# Nanobody contacts on a bacterial GIY-YIG protein

The nanobody covers a surface made of a short strand, neighbouring helices and loops, and the C-terminal tail of a bacterial GIY-YIG domain-containing protein. All structures here are computer models, so every effect on binding is predicted rather than measured.

Target: MDQTFVVYILANRARGVLYVGVTNDLSRRLAEHRAKLVPAFTTRYGVTCLVHIETYNSILEARAREHSLKRWRRTWKFELIEKDNPEWRDLSDDMSS

Starting nanobody: QVQLQESGGGLVQAGGSLRLSCTTSGFIYTIKSMSWFRQAPGEEREFVGEIILVENKRRYADSVKGRFTISRDNAKNTFYLQMNSLKTEDTAVYYCARPRVLTRSYSEEYYDPWGQGTQVTVSS

Numbering runs sequentially along each chain, with no antibody scheme. Initially, the binder's CDR1 loop lies against target Ile53 to Tyr56, while CDR2 and CDR3 reach the tail around target Asp94 to Ser96. Each variant mutates the incumbent, the best binder so far, and mutations carry forward only when a variant replaces it.

## Variant 1: Position 104

We mutate arginine 104 to histidine in CDR3, where arginine hydrogen-bonds to the backbone of target Met95. The variant scores far below the incumbent. No reliable pose emerges, leaving the cause uncertain, though a rigid, polar ring may fit the tail poorly.

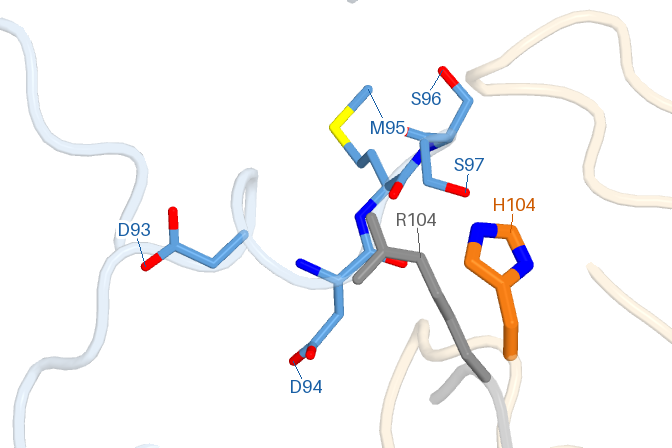
Arginine 104 (gray) to histidine (orange), overlaid on the earlier pose beside target Asp93 to Ser97 (blue). These views use one predicted model apiece and draw its polar contacts as dashes; a bond that most other predictions lack is treated as absent in the text.

## Variant 2: Positions 28 and 54

Isoleucine 28 to methionine accompanies valine 54 to glycine. Both original residues graze target Thr55, and the valine also brushes target Val6, Leu26 and Ile53. The pair is predicted to diminish binding sharply. The binder cannot be placed confidently; perhaps glycine loosens CDR2 and uncovers a hydrophobic patch.

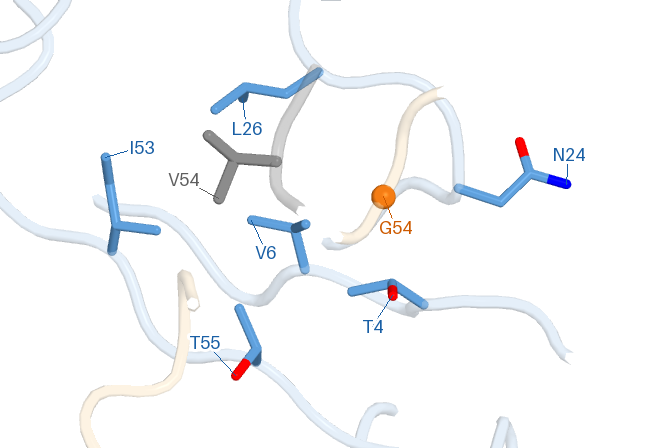
Valine 54 to glycine, overlaid on the earlier pose near target Val6, Leu26 and Ile53.

## Variant 3: Position 32

Lysine 32 to asparagine alters a CDR1 residue resting against target Ile53. This variant is superior by the score and becomes the incumbent. Asparagine contacts target Ile53 and Thr55 and hydrogen-bonds to their backbones, suggesting that the strand prefers a shorter, uncharged neighbour.

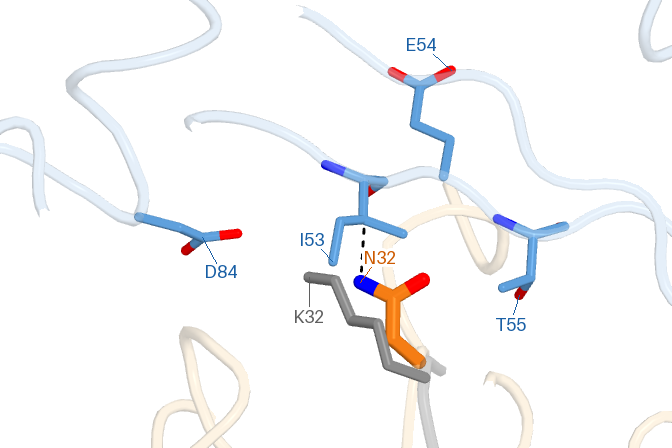
Lysine 32 to asparagine, beside target Ile53, Glu54 and Thr55.

## Variant 4: Positions 52 and 101

Next come isoleucine 52 to arginine in CDR2 and valine 101 to glutamine in CDR3. The isoleucine has no stable contact, while the valine touches target Asp84, Asn85 and Leu91. Together they are expected to enhance affinity, and both carry forward. Arginine hydrogen-bonds to the backbone of target Asp94, and glutamine retains target Asp84 and Leu91. A positive charge plausibly suits the acidic tail, but neither mutation is tested alone.

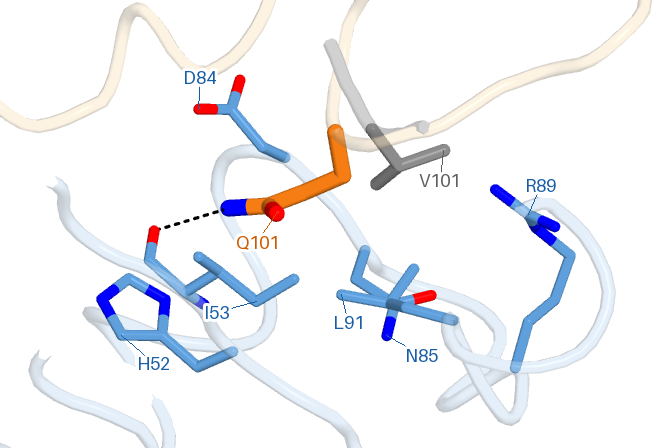
Valine 101 to glutamine, near target Asp84, Asn85 and Leu91.

## Variant 5: Position 102

We change leucine 102 to phenylalanine. This CDR3 leucine contacts target Ile53 and Met95, and its backbone hydrogen-bonds to target Arg89. The score is essentially unchanged, so leucine stays. The ring only grazes target Arg89, Leu91 and Asp94, so extra bulk apparently adds little.

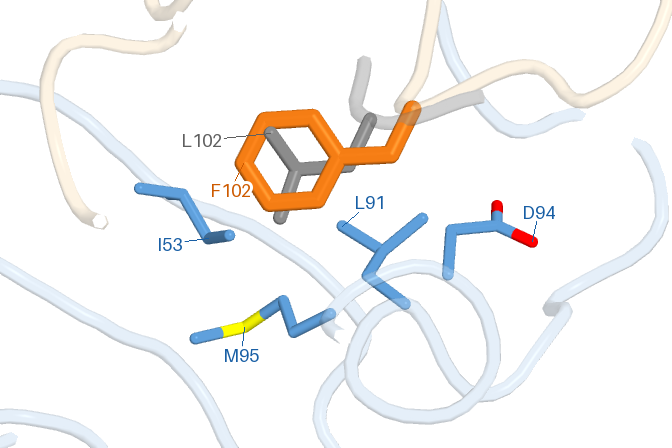
Leucine 102 to phenylalanine, among target Ile53, Leu91, Asp94 and Met95.

## Variant 6: Positions 28 and 34

Isoleucine 28 to threonine and methionine 34 to isoleucine alter CDR1 residues lacking stable target contacts. The variant is far inferior by the score. Neither replacement engages the target, yet binder Phe27, Asn32 and Glu55 lose contacts, possibly through altered loop shape.

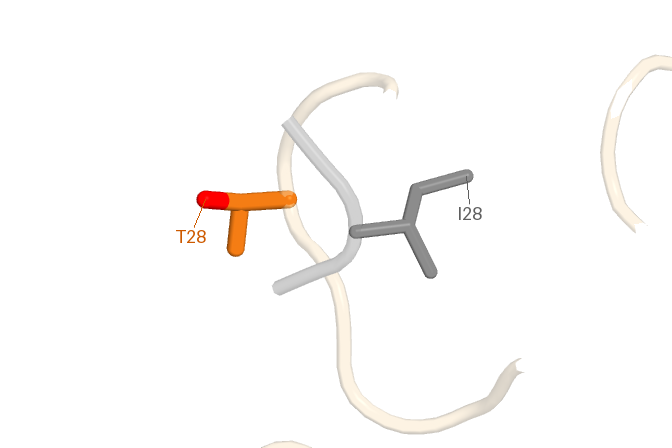
Isoleucine 28 to threonine, with the old binder overlaid on the new pose and no target residue nearby.

## Variant 7: Positions 101 and 104

Glutamine 101 to leucine joins arginine 104 to lysine. The glutamine touches target Asp84 and Leu91; the arginine meets target Asp94 and the Met95 backbone. This pair is expected to reduce affinity. Leucine scarcely reaches target Leu91, while lysine keeps target Asp94 and bonds to the Asp93 backbone. Either shift could unsettle CDR3.

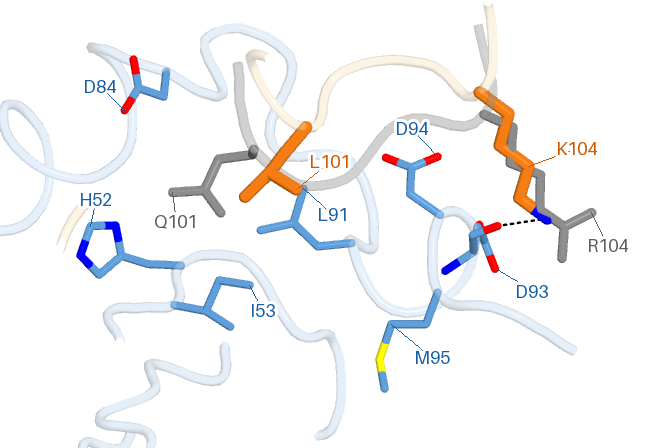
Glutamine 101 to leucine and arginine 104 to lysine, near target Leu91, Asp93 and Asp94.

## Variant 8: Positions 32 and 52

Asparagine 32 to aspartate and arginine 52 to phenylalanine replace residues bonded to the target backbone at Ile53 and Asp94, respectively. The result scores far below the incumbent. No dependable pose is found, but both mutations remove hydrogen-bond donors and make the binder more negative against an acidic surface, which may matter.

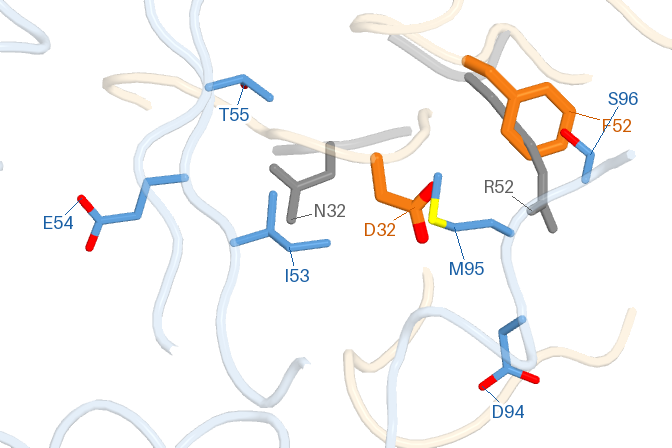
Asparagine 32 to aspartate and arginine 52 to phenylalanine, overlaid on the earlier pose near target Ile53 and Asp94.

## Variant 9: Position 32

Now we mutate asparagine 32 to threonine, where asparagine touches target Ile53 and Thr55. The variant scores about level with the incumbent, which stays. Threonine contacts target Ile53 without asparagine's backbone hydrogen bond, suggesting that this bond is dispensable.

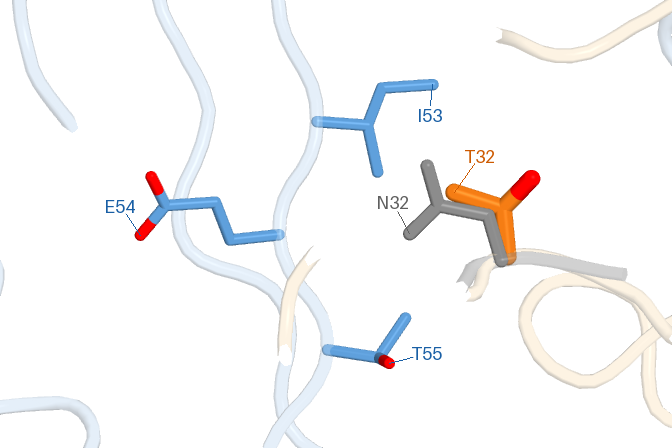
Asparagine 32 to threonine, beside target Ile53 to Thr55.

## Variant 10: Positions 27 and 32

Phenylalanine 27 to valine accompanies asparagine 32 to leucine in CDR1. The ring lies against target Glu54, the asparagine against target Ile53 and Thr55. The combination is predicted to boost binding and becomes the incumbent. Valine makes no lasting contact, while leucine meets target Ile53, plausibly a favorable hydrophobic pairing.

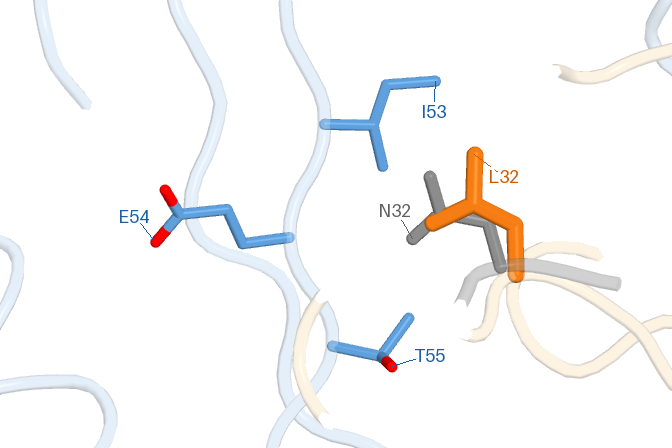
Asparagine 32 to leucine, beside target Ile53 to Thr55.

## Variant 11: Positions 32 and 52

We combine leucine 32 to isoleucine with arginine 52 to lysine. The leucine contacts target Ile53; the arginine engages target Ser96 and the Asp94 backbone. By the score, this variant is inferior. Isoleucine preserves its contact but lysine only skims the tail, so lysine's shorter reach may be responsible.

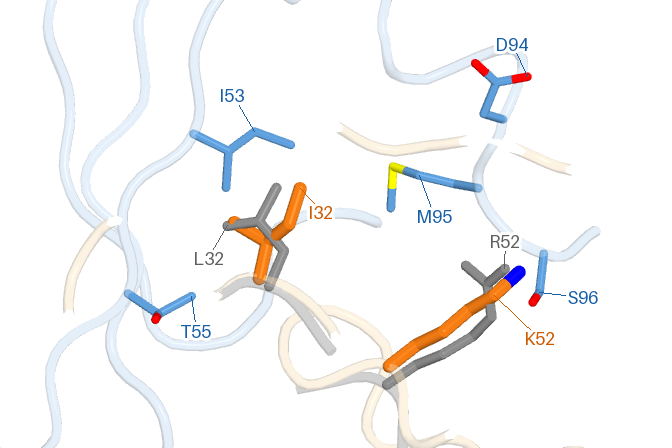
Leucine 32 to isoleucine and arginine 52 to lysine, near target Ile53, Asp94 and Ser96.

## Variant 12: Position 32

Leucine 32 to asparagine changes only the residue facing target Ile53. It is expected to reduce affinity greatly. Asparagine still touches that residue but lacks its earlier backbone bonds. With binder Val27 present, leucine is clearly preferred, probably for its nonpolar surface.

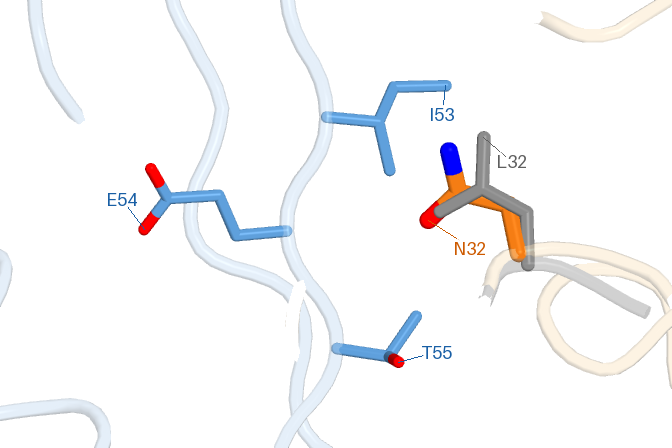
Leucine 32 to asparagine, beside target Ile53 to Thr55.

## Variant 13: Position 104

Arginine 104 to leucine replaces a residue that contacts target Asp94 and bonds to the Met95 backbone. The variant scores above the incumbent and succeeds it. Leucine lies against target Asp94 and Ser96, suggesting that aliphatic packing can outweigh the hydrogen bond.

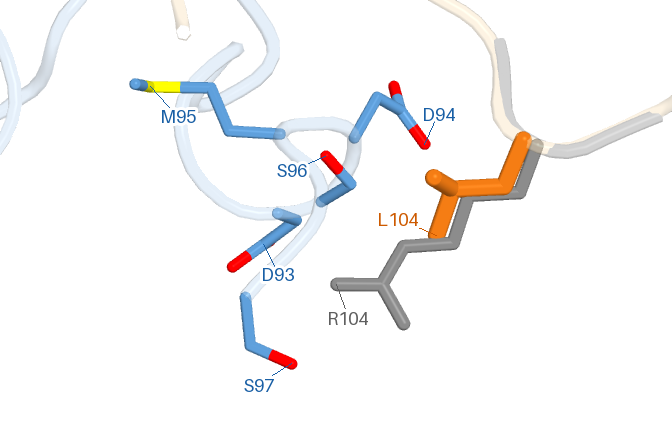
Arginine 104 to leucine, beside target Asp94, Met95 and Ser96.

## Variant 14: Positions 28 and 55

Isoleucine 28 to glutamine comes with glutamate 55 to phenylalanine. The isoleucine grazes target Thr55; the CDR2 glutamate touches target Met95 and bonds to the Ser96 backbone. These mutations are predicted to diminish binding severely. The pose is unresolved, although phenylalanine's inability to make that bond may contribute.

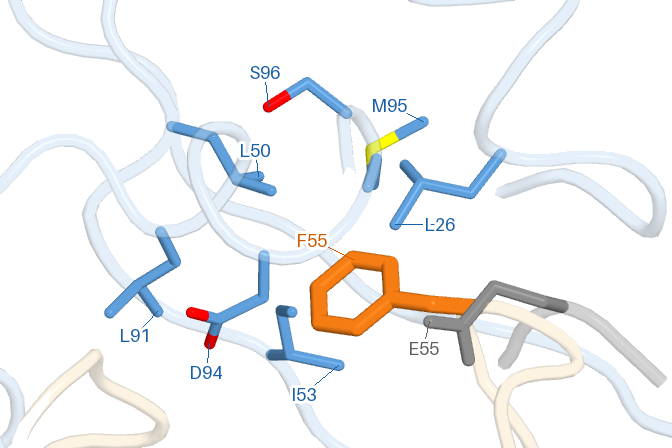
Glutamate 55 to phenylalanine, near target Leu26, Met95 and Ser96.

## Variant 15: Positions 53 and 55

Within CDR2, we mutate leucine 53 to isoleucine and glutamate 55 to aspartate. The leucine brushes target Thr4 and Thr55, while the glutamate holds target Met95 and Ser96. The pair is markedly inferior by the score. Isoleucine makes fuller contact, but aspartate hardly reaches target Met95, and binder Arg52 shifts from target Ser96 to Met95. The shorter acid may disturb the grip on the tail.

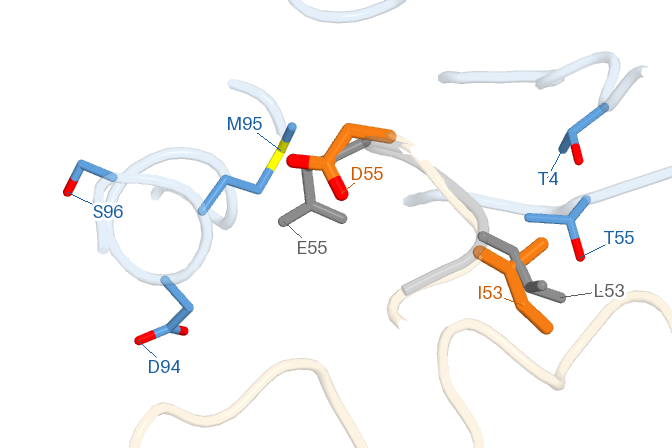
Leucine 53 to isoleucine and glutamate 55 to aspartate, near target Thr4, Thr55 and Met95.

## Variant 16: Position 59

Arginine 59 to serine shortens a CDR2 residue that only skims target Ser96. This variant scores far below the incumbent. Serine has no stable contact, the pose shifts, and binder Ile31 and Arg52 lose hydrogen bonds to strand and tail, respectively. Arginine may therefore support the interface indirectly.

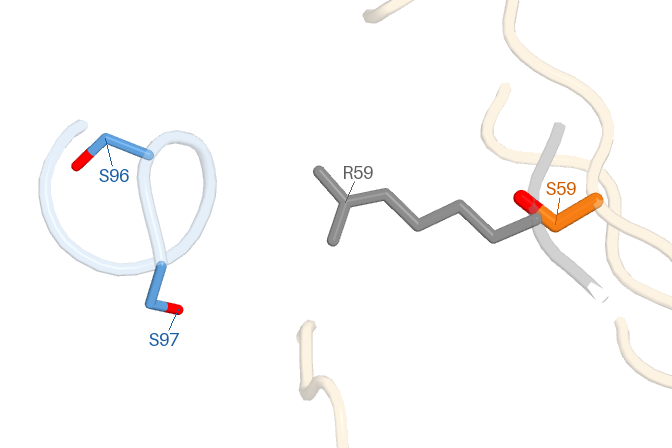
Arginine 59 to serine, near target Ser96 and Ser97.

## Variant 17: Positions 101 and 104

Glutamine 101 to proline accompanies leucine 104 to arginine. The glutamine touches target Leu91, the leucine target Asp94 and Ser96. The pair is expected to reduce affinity. Proline meets target Asp84 and arginine forms a salt bridge with target Asp94, but binder Arg52 loses its bond there. The arginines may compete, or proline may reshape CDR3.

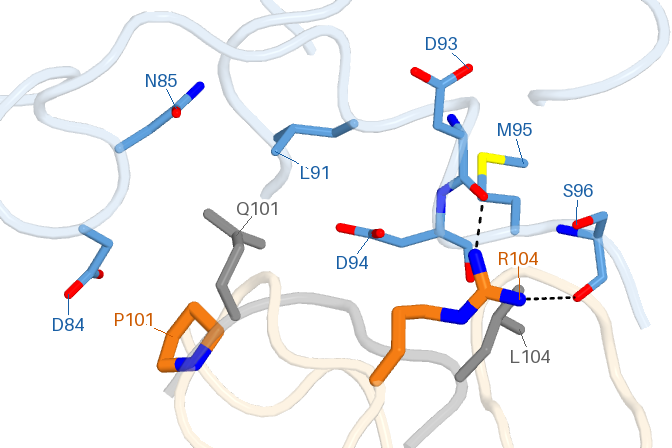
Glutamine 101 to proline and leucine 104 to arginine, near target Asp84, Leu91 and Asp94.

## What the predictions favor

Variant 13 is best overall, scoring far above the start with a confidently modelled interface. It carries Val27, Leu32, Arg52, Gln101 and Leu104.

Final nanobody: QVQLQESGGGLVQAGGSLRLSCTTSGVIYTILSMSWFRQAPGEEREFVGEIRLVENKRRYADSVKGRFTISRDNAKNTFYLQMNSLKTEDTAVYYCARPRQLTLSYSEEYYDPWGQGTQVTVSS

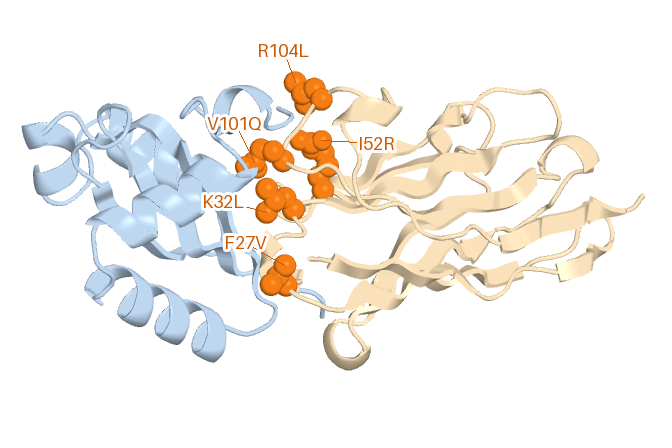
The final complex, with the target pale blue, the binder pale orange and mutated side chains as orange spheres.

Along the strand, the predictions favor backbone hydrogen bonds from binder Tyr29 and Ile31 to target Thr55, with hydrophobic binder Leu32 against target Ile53. At the tail, they favor long, hydrogen-bonding side chains at binder Arg52 and Glu55, alongside aliphatic packing from binder Leu102 and Leu104.

In the binder, they disfavor lysine at 32, histidine at 104 and serine at 59. Paired mutations also caution, less conclusively, against shortening residues 52, 54 or 55, placing aromatic rings at 52 or 55, or replacing Ile28 despite its scant contact with the target.